# An antibody Fv against an LprI family lysozyme inhibitor

The target was an LprI family lysozyme inhibitor from Xanthomonadaceae.

Target sequence: MEANNRDAAVLRPDYQACIAASGGVTPVMQDCIEAEAEFQAGRLASVYAKLLALLSAGNRAALESEQSAWMREKDAACAWNADEEGQGQRLEGNECALQMTASRADTLEKRLQSP

Starting Fv, numbered sequentially along each chain: VH: EVQLQQSGPELVQPGASVKISCKTSGYTFRIFMYHWVKQSHGKSLEWIGGIFLFTGATSYKQSFKDKATLTVDKSSSTAYMELNSLTSEDSAVYYCATISLDYWGQGTLVTVSA VL: DILLTQSPAILSVSPGERVSFSCRASQSIDNYLHWFQQRINGSPRLLIEYASTSASGIPSRFSGSGSGTDFTLTINSVESEDIADYYCQQNQEAPSTFGSGTKLEIK

Backbone model:
């Protein structure tokens, strides 16, 4: 069981069920990804706020810098170029962003548990 | 340029199973989903199912739920399709493709002989 | 399941001619219609996505049009390398389905 592994993001069972029902239809898979991304973004925002509230001023500034760098990394890694890439690359970019957001939330939750 | 390399042709007896591989190479952007498509001789294309590389999430066409099993190996960027309980109706070329069907493997011929 | 009817089954034209392929859906699929080319012994190749958007690297002689239930793929000046089967595919409603295909022959 690799629950709590840093490299494995755990998404909700609702995501798995949504993908299973998609029948290979891209707009449906986009909706599945969007719904889970909304949940994971909320989760990340919550844990980030909790961690900031617990940290000293210096450690808060370090976390804020870390988060800004992570956001830039996510945007660069998950980028999709409409002029040179097809619509499948858009779906892949959205899944990339979902995975990185969930993984970041996992990482920050672990830090909250081990102050 | 993304390339999908499939395993070679299979000649098998009825009742056997076969496992087809689809390895991604030349990838500059992470491939997150593979589709599998059946093409019987002289017939159109039929979607079998799909699998997400990272999570292993799957979707199957209903008629293939008891025939095909999709798996992935993330470390090698390889997708697999296992076909079980083969009959002559399963003789076909099987393709893997990327999520938008914009990159396709070369196809794997499966022949089920009496 | 959404049925895609392609007509005619075979098109036979001379090099340089304009040719059009028809695909009709059994219900509206808005613009979620894609076109593929398959040469003899080849893999399918995406030509047009979302009814009218050319895929990367597709020659400008290929274009797509239509929405709703009636869709057209057009080659404005056929070349010998265009000998192939052409398929439409809908991606609006599960399961995703393909048309029966149209074979292009060059005289």

All structures and effects described here are a model's predictions, unverified by measurement.

## CDR-H2 and the target helices

In the first step, heavy-chain F52W+T55S was predicted to tighten binding. F52 had rested against target I19, M29 and E95. W52 kept I19 and E95 and reached I33 and L91 in place of M29, while position 55 only grazed the target with either side chain. The larger indole probably covered this mostly hydrophobic patch better, although the replacements were not tested separately. Both were carried forward.

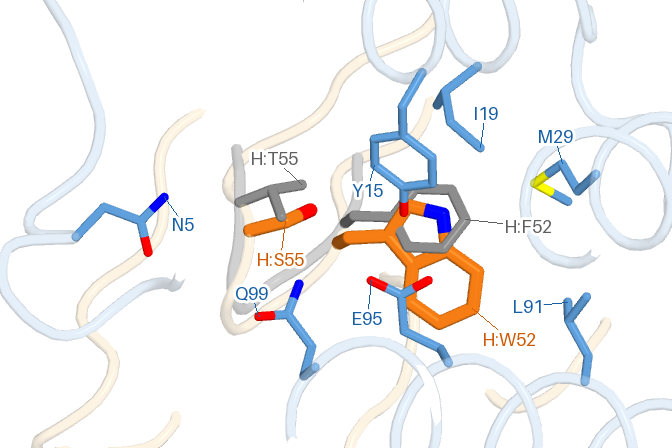
Heavy-chain F52W+T55S near target I19, M29, L91 and E95, with old side chains gray, new ones orange and target residues blue. These views use one predicted model apiece and draw its polar contacts as dashes; some don't hold up in repeat predictions, and the text doesn't count them.

## CDR-H1, CDR-H3 and CDR-L3

With heavy-chain F29Y + light-chain S96T, modelled affinity improved over the running best. F29 had only brushed target A77, whereas Y29 lay against E85 and Q89 and hydrogen-bonded to Q89. T96 kept the backbone hydrogen bond to target G23 and added packing against G24, where glycine plausibly left room for its methyl group. Either replacement could have helped, and both were kept.

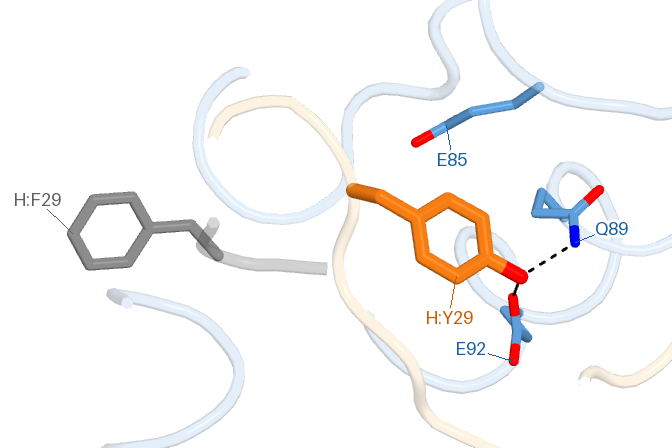
Heavy-chain F29Y near target E85, Q89 and E92, with the old binder overlaid on the new pose.

Predicted binding after heavy-chain S100L + light-chain T96I was far weaker. L100 pressed against target T26, Q87 and G88, but I96 lost the G23 hydrogen bond and the G24 packing. The pose shifted, and heavy-chain W52 left target I33. One or both hydrophobic side chains may have been too bulky so close to the target backbone. The pair was discarded.

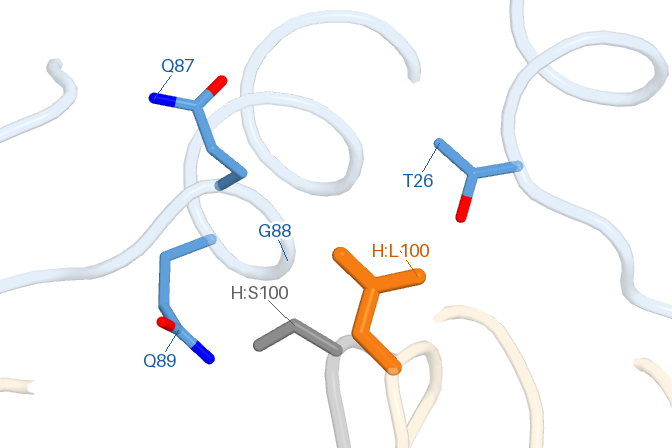
Heavy-chain S100L near target T26, Q87, G88 and Q89.

The computed consequence of heavy-chain F32Y + light-chain A94P was strengthened binding. Y32 retained the phenylalanine's contacts with target E92 and C96 and also reached M1. A94 had skimmed the target's A21–V25 stretch, whereas P94 settled against S22 and V25. Proline may have both filled that space and stiffened CDR-L3. The pair joined the running best.

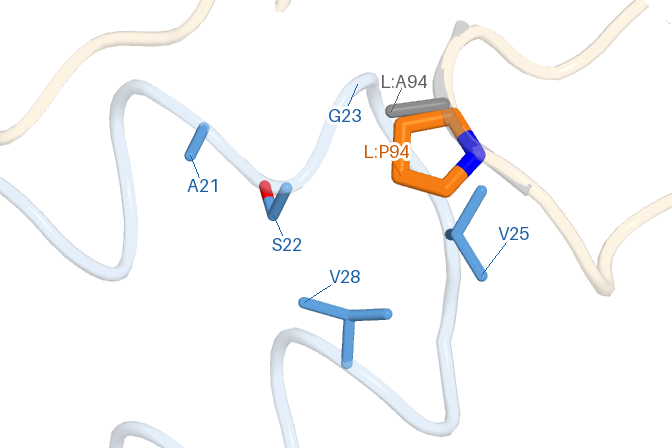
Light-chain A94P near target A21, S22, G23, V25 and V28.

## Around the edges of the site

Given heavy-chain A57F + light-chain Y32K, the model expected essentially unaltered binding. F57 extended the alanine's contact with target I19 to Y15 and Q16, but heavy-chain S59 lost its hydrogen bond to the I19 backbone, perhaps cancelling the gain. K32 lay against target P27 as tyrosine had. Neither replacement was kept.

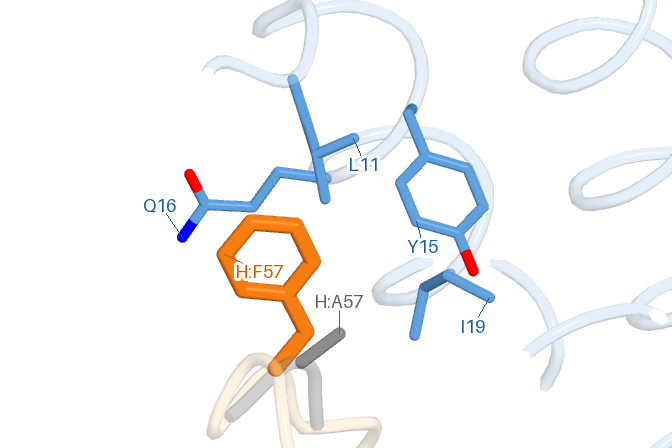
Heavy-chain A57F near target L11, Y15, Q16 and I19.

When heavy-chain I31G+D102E was introduced, predicted binding held steady. Position 31 was marginal to target E92 before and after, and the longer E102 preserved the aspartate's hydrogen bond to target Q89. Some contacts lapsed elsewhere, including the backbone hydrogen bond from heavy-chain M33 to target E92, without an evident net cost. The running best stood.

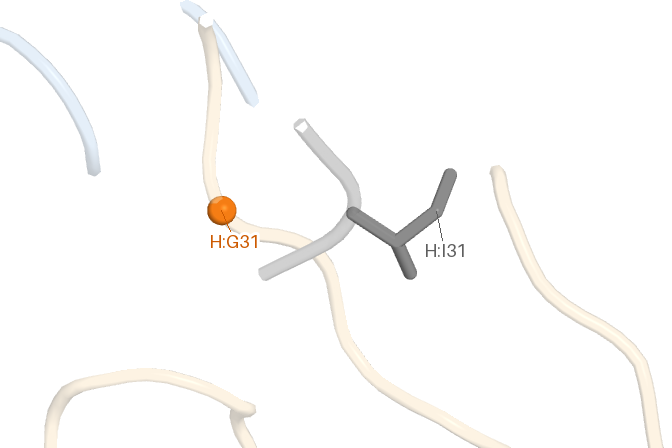
Heavy-chain I31G, with the old binder overlaid on the new pose and no target residue close enough to draw.

Heavy-chain R30H+Y32N roughly retained the modelled affinity of the running best. H30 exchanged the arginine's hydrogen bond to the target A77 backbone for one to E85. N32 gave up packing against target M1 and C96 but added hydrogen bonds to E95 and the E92 backbone. Polar contacts apparently substituted for the ring beside these acidic residues, but the pair was not adopted.

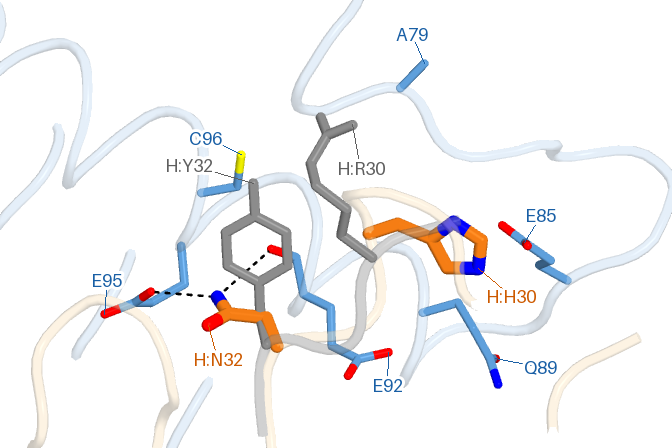
Heavy-chain R30H+Y32N near target E85, E92, E95 and C96, with the old binder overlaid on the new pose.

## The heavy-chain loops over the helices

Predicted binding after heavy-chain F54S+I99G was about the same. S54 kept contact with target Q99 and added a hydrogen bond to E95. G99 surrendered the isoleucine's packing against target M29, G88, L91 and E92. The new hydrogen bond may have compensated, but the contacts did not fully explain why so large a loss was tolerated. Both replacements were set aside.

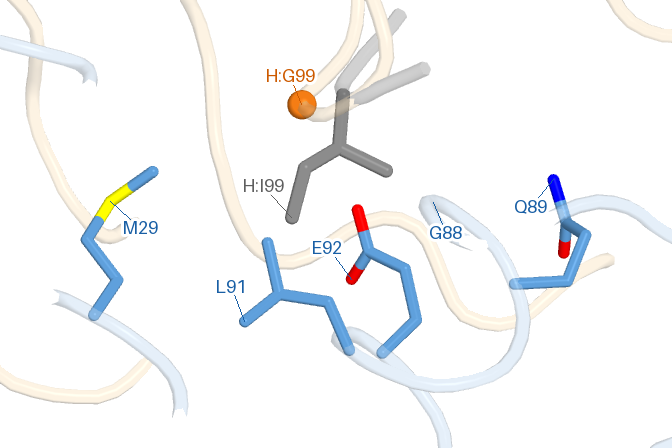
Heavy-chain I99G near target M29, G88, L91 and E92.

For heavy-chain Y29F+S59K, the computed consequence was greatly weakened binding. The model could not place the Fv reliably, so the new contacts were unknown. S59 had hydrogen-bonded to the backbone of target I19, A20 and G23, an arrangement that a long lysine would struggle to reproduce. Because earlier designs had accommodated F29, K59 was the likelier cause. The pair was dropped.

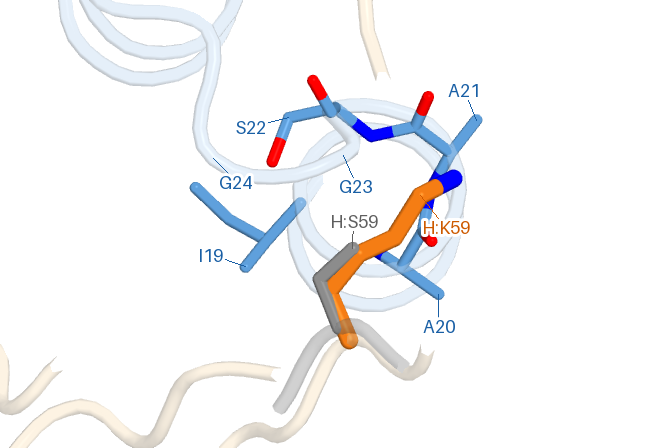
Heavy-chain S59K near target I19, A20 and G23, with the variant overlaid on the earlier design's pose.

Given heavy-chain W52H+S55R, the model expected diminished binding. H52 hydrogen-bonded to target Y15, E95 and Q99 but abandoned I19, M29, I33 and L91, all covered by tryptophan in the running best. R55 reached target L11 and the A9 backbone, and the pose shifted. The new polar contacts probably could not repay the lost hydrophobic burial, and neither replacement was kept.

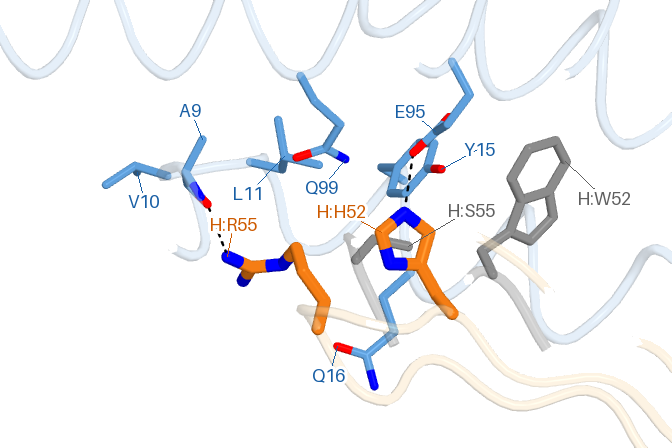
Heavy-chain W52H+S55R near target A9, L11, Y15, E95 and Q99.

Introducing heavy-chain Y29W+Y32N left predicted binding steady. Y29 had lain against target E85, whereas W29 found no lasting partner. N32 again hydrogen-bonded to target E92 while losing M1 and C96. Neither tyrosine seemed indispensable, but both stayed in the running best.

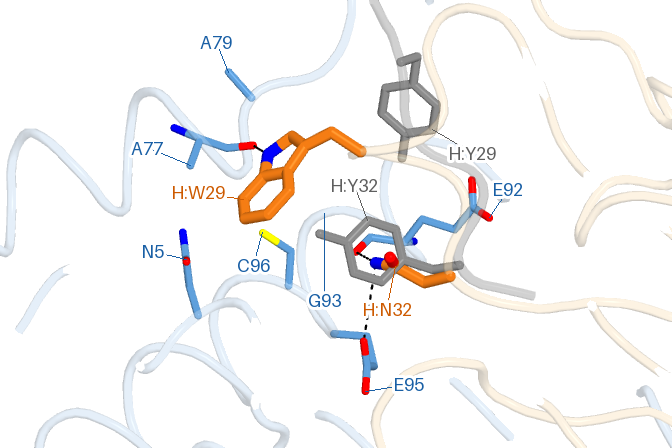
Heavy-chain Y29W+Y32N near target E92, E95 and C96.

## CDR-L1 and its heavy-chain neighbours

With heavy-chain S100F + light-chain Y32F, modelled affinity fell below the running best. S100 had by now formed hydrogen bonds to target Q89 and the G88 backbone, and F100 traded them for packing against T26. Light-chain F32 still rested on target P27. As with leucine earlier, a bulky nonpolar residue at heavy-chain 100 was the plausible problem. The pair was rejected.

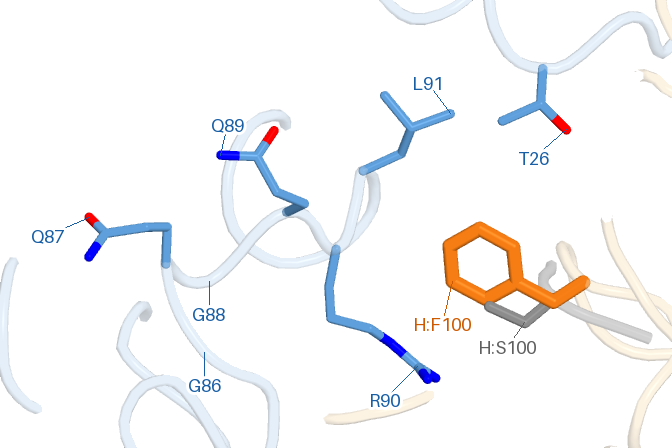
Heavy-chain S100F near target T26, G88 and Q89.

Predicted binding after heavy-chain M33P+S55T was weaker. P33 lost the methionine's packing against target M29 and its backbone hydrogen bond to E92. Proline lacks an amide hydrogen and may also have distorted the loop. T55 gained packing against target L11, E95 and Q99 and hydrogen bonds to E95, apparently too little to compensate. Neither was carried forward.

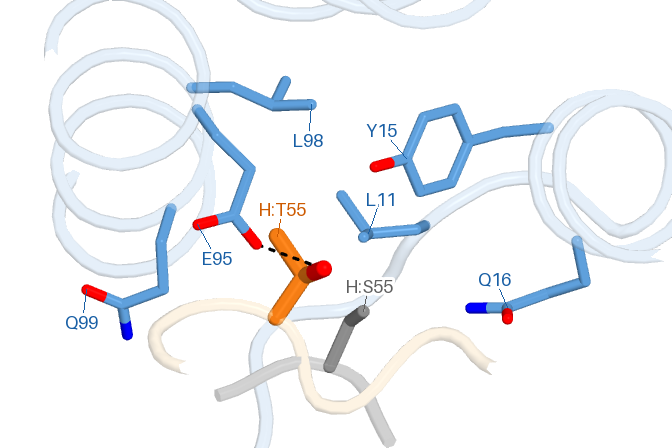
Heavy-chain S55T near target L11, E95 and Q99.

The computed consequence of heavy-chain Y29N+T58M was preserved binding. N29 lost the contact with target E85, and M58, like threonine, only skirted I19 and A20. Heavy-chain S59 lost its hydrogen bond to target I19 but kept the others. Both replaced positions appeared peripheral, and the running best was unchanged.

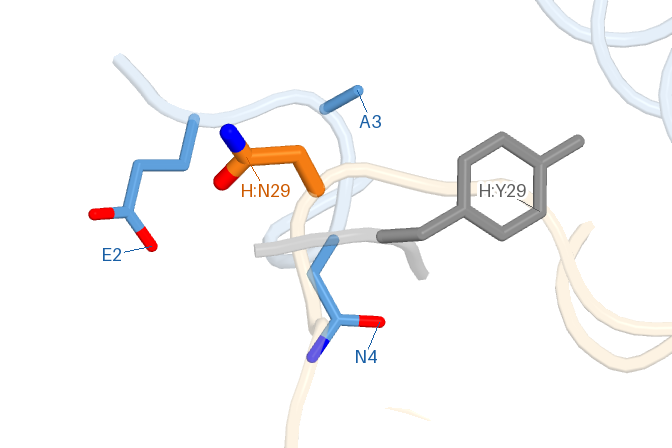
Heavy-chain Y29N near target E2, A3 and N4, with the old binder overlaid on the new pose.

Given heavy-chain Y29H + light-chain Y32W, the model expected largely unaltered binding. H29 made no persistent target contact. W32 lay against target P27, as tyrosine, lysine and phenylalanine had, suggesting that this contact demanded little specific chemistry. The pair was not kept.

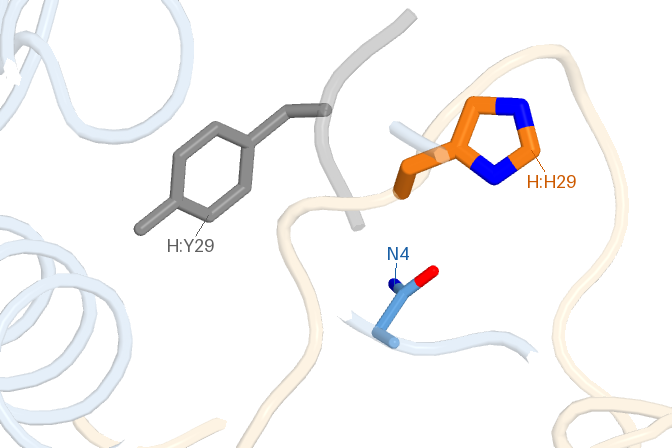
Heavy-chain Y29H near target N4, with the old binder overlaid on the new pose.

## The assembled interface

The best design came from the fourth step and carried heavy-chain F29Y+F32Y+F52W+T55S and light-chain A94P+S96T. It was predicted to bind far better than the starting Fv, with a confidently modelled interface.

Final sequence: VH: EVQLQQSGPELVQPGASVKISCKTSGYTYRIYMYHWVKQSHGKSLEWIGGIWLFSGATSYKQSFKDKATLTVDKSSSTAYMELNSLTSEDSAVYYCATISLDYWGQGTLVTVSA VL: DILLTQSPAILSVSPGERVSFSCRASQSIDNYLHWFQQRINGSPRLLIEYASTSASGIPSRFSGSGSGTDFTLTINSVESEDIADYYCQQNQEPPTTFGSGTKLEIK

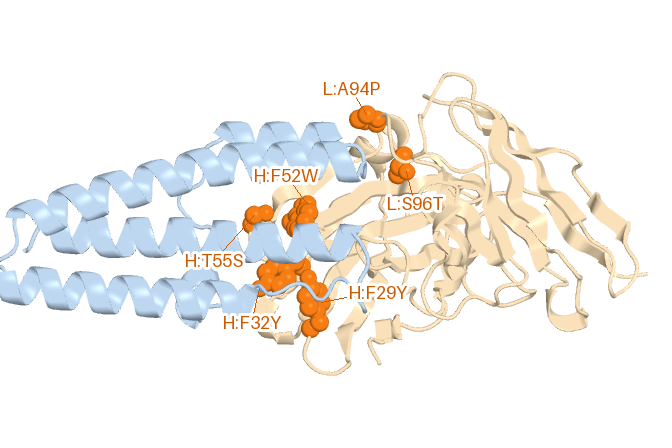
The final complex, with the target pale blue, the binder pale orange and side chains that differ from the start as orange spheres.

## What the target wants

The predictions favored a large aromatic residue at heavy-chain 52, covering target I19, M29, I33 and L91, with heavy-chain M33 alongside. They favored small hydrogen-bonding side chains close to the target backbone: heavy-chain S59 at target I19, A20 and G23, and heavy-chain S100 at target G88 and Q89. The target's S22–V25 stretch suited compact partners, light-chain P94 and T96. Heavy-chain 32 could meet target E92 with either tyrosine or asparagine, and heavy-chain 102 could meet target Q89 with either acidic residue. Heavy-chain 29 and light-chain 32 were permissive.

Although every replacement was tested in a pair, the predictions argued against bulk at heavy-chain 59 and 100, proline at heavy-chain 33, isoleucine at light-chain 96, and trading the hydrophobic cover of heavy-chain W52 for polar contacts.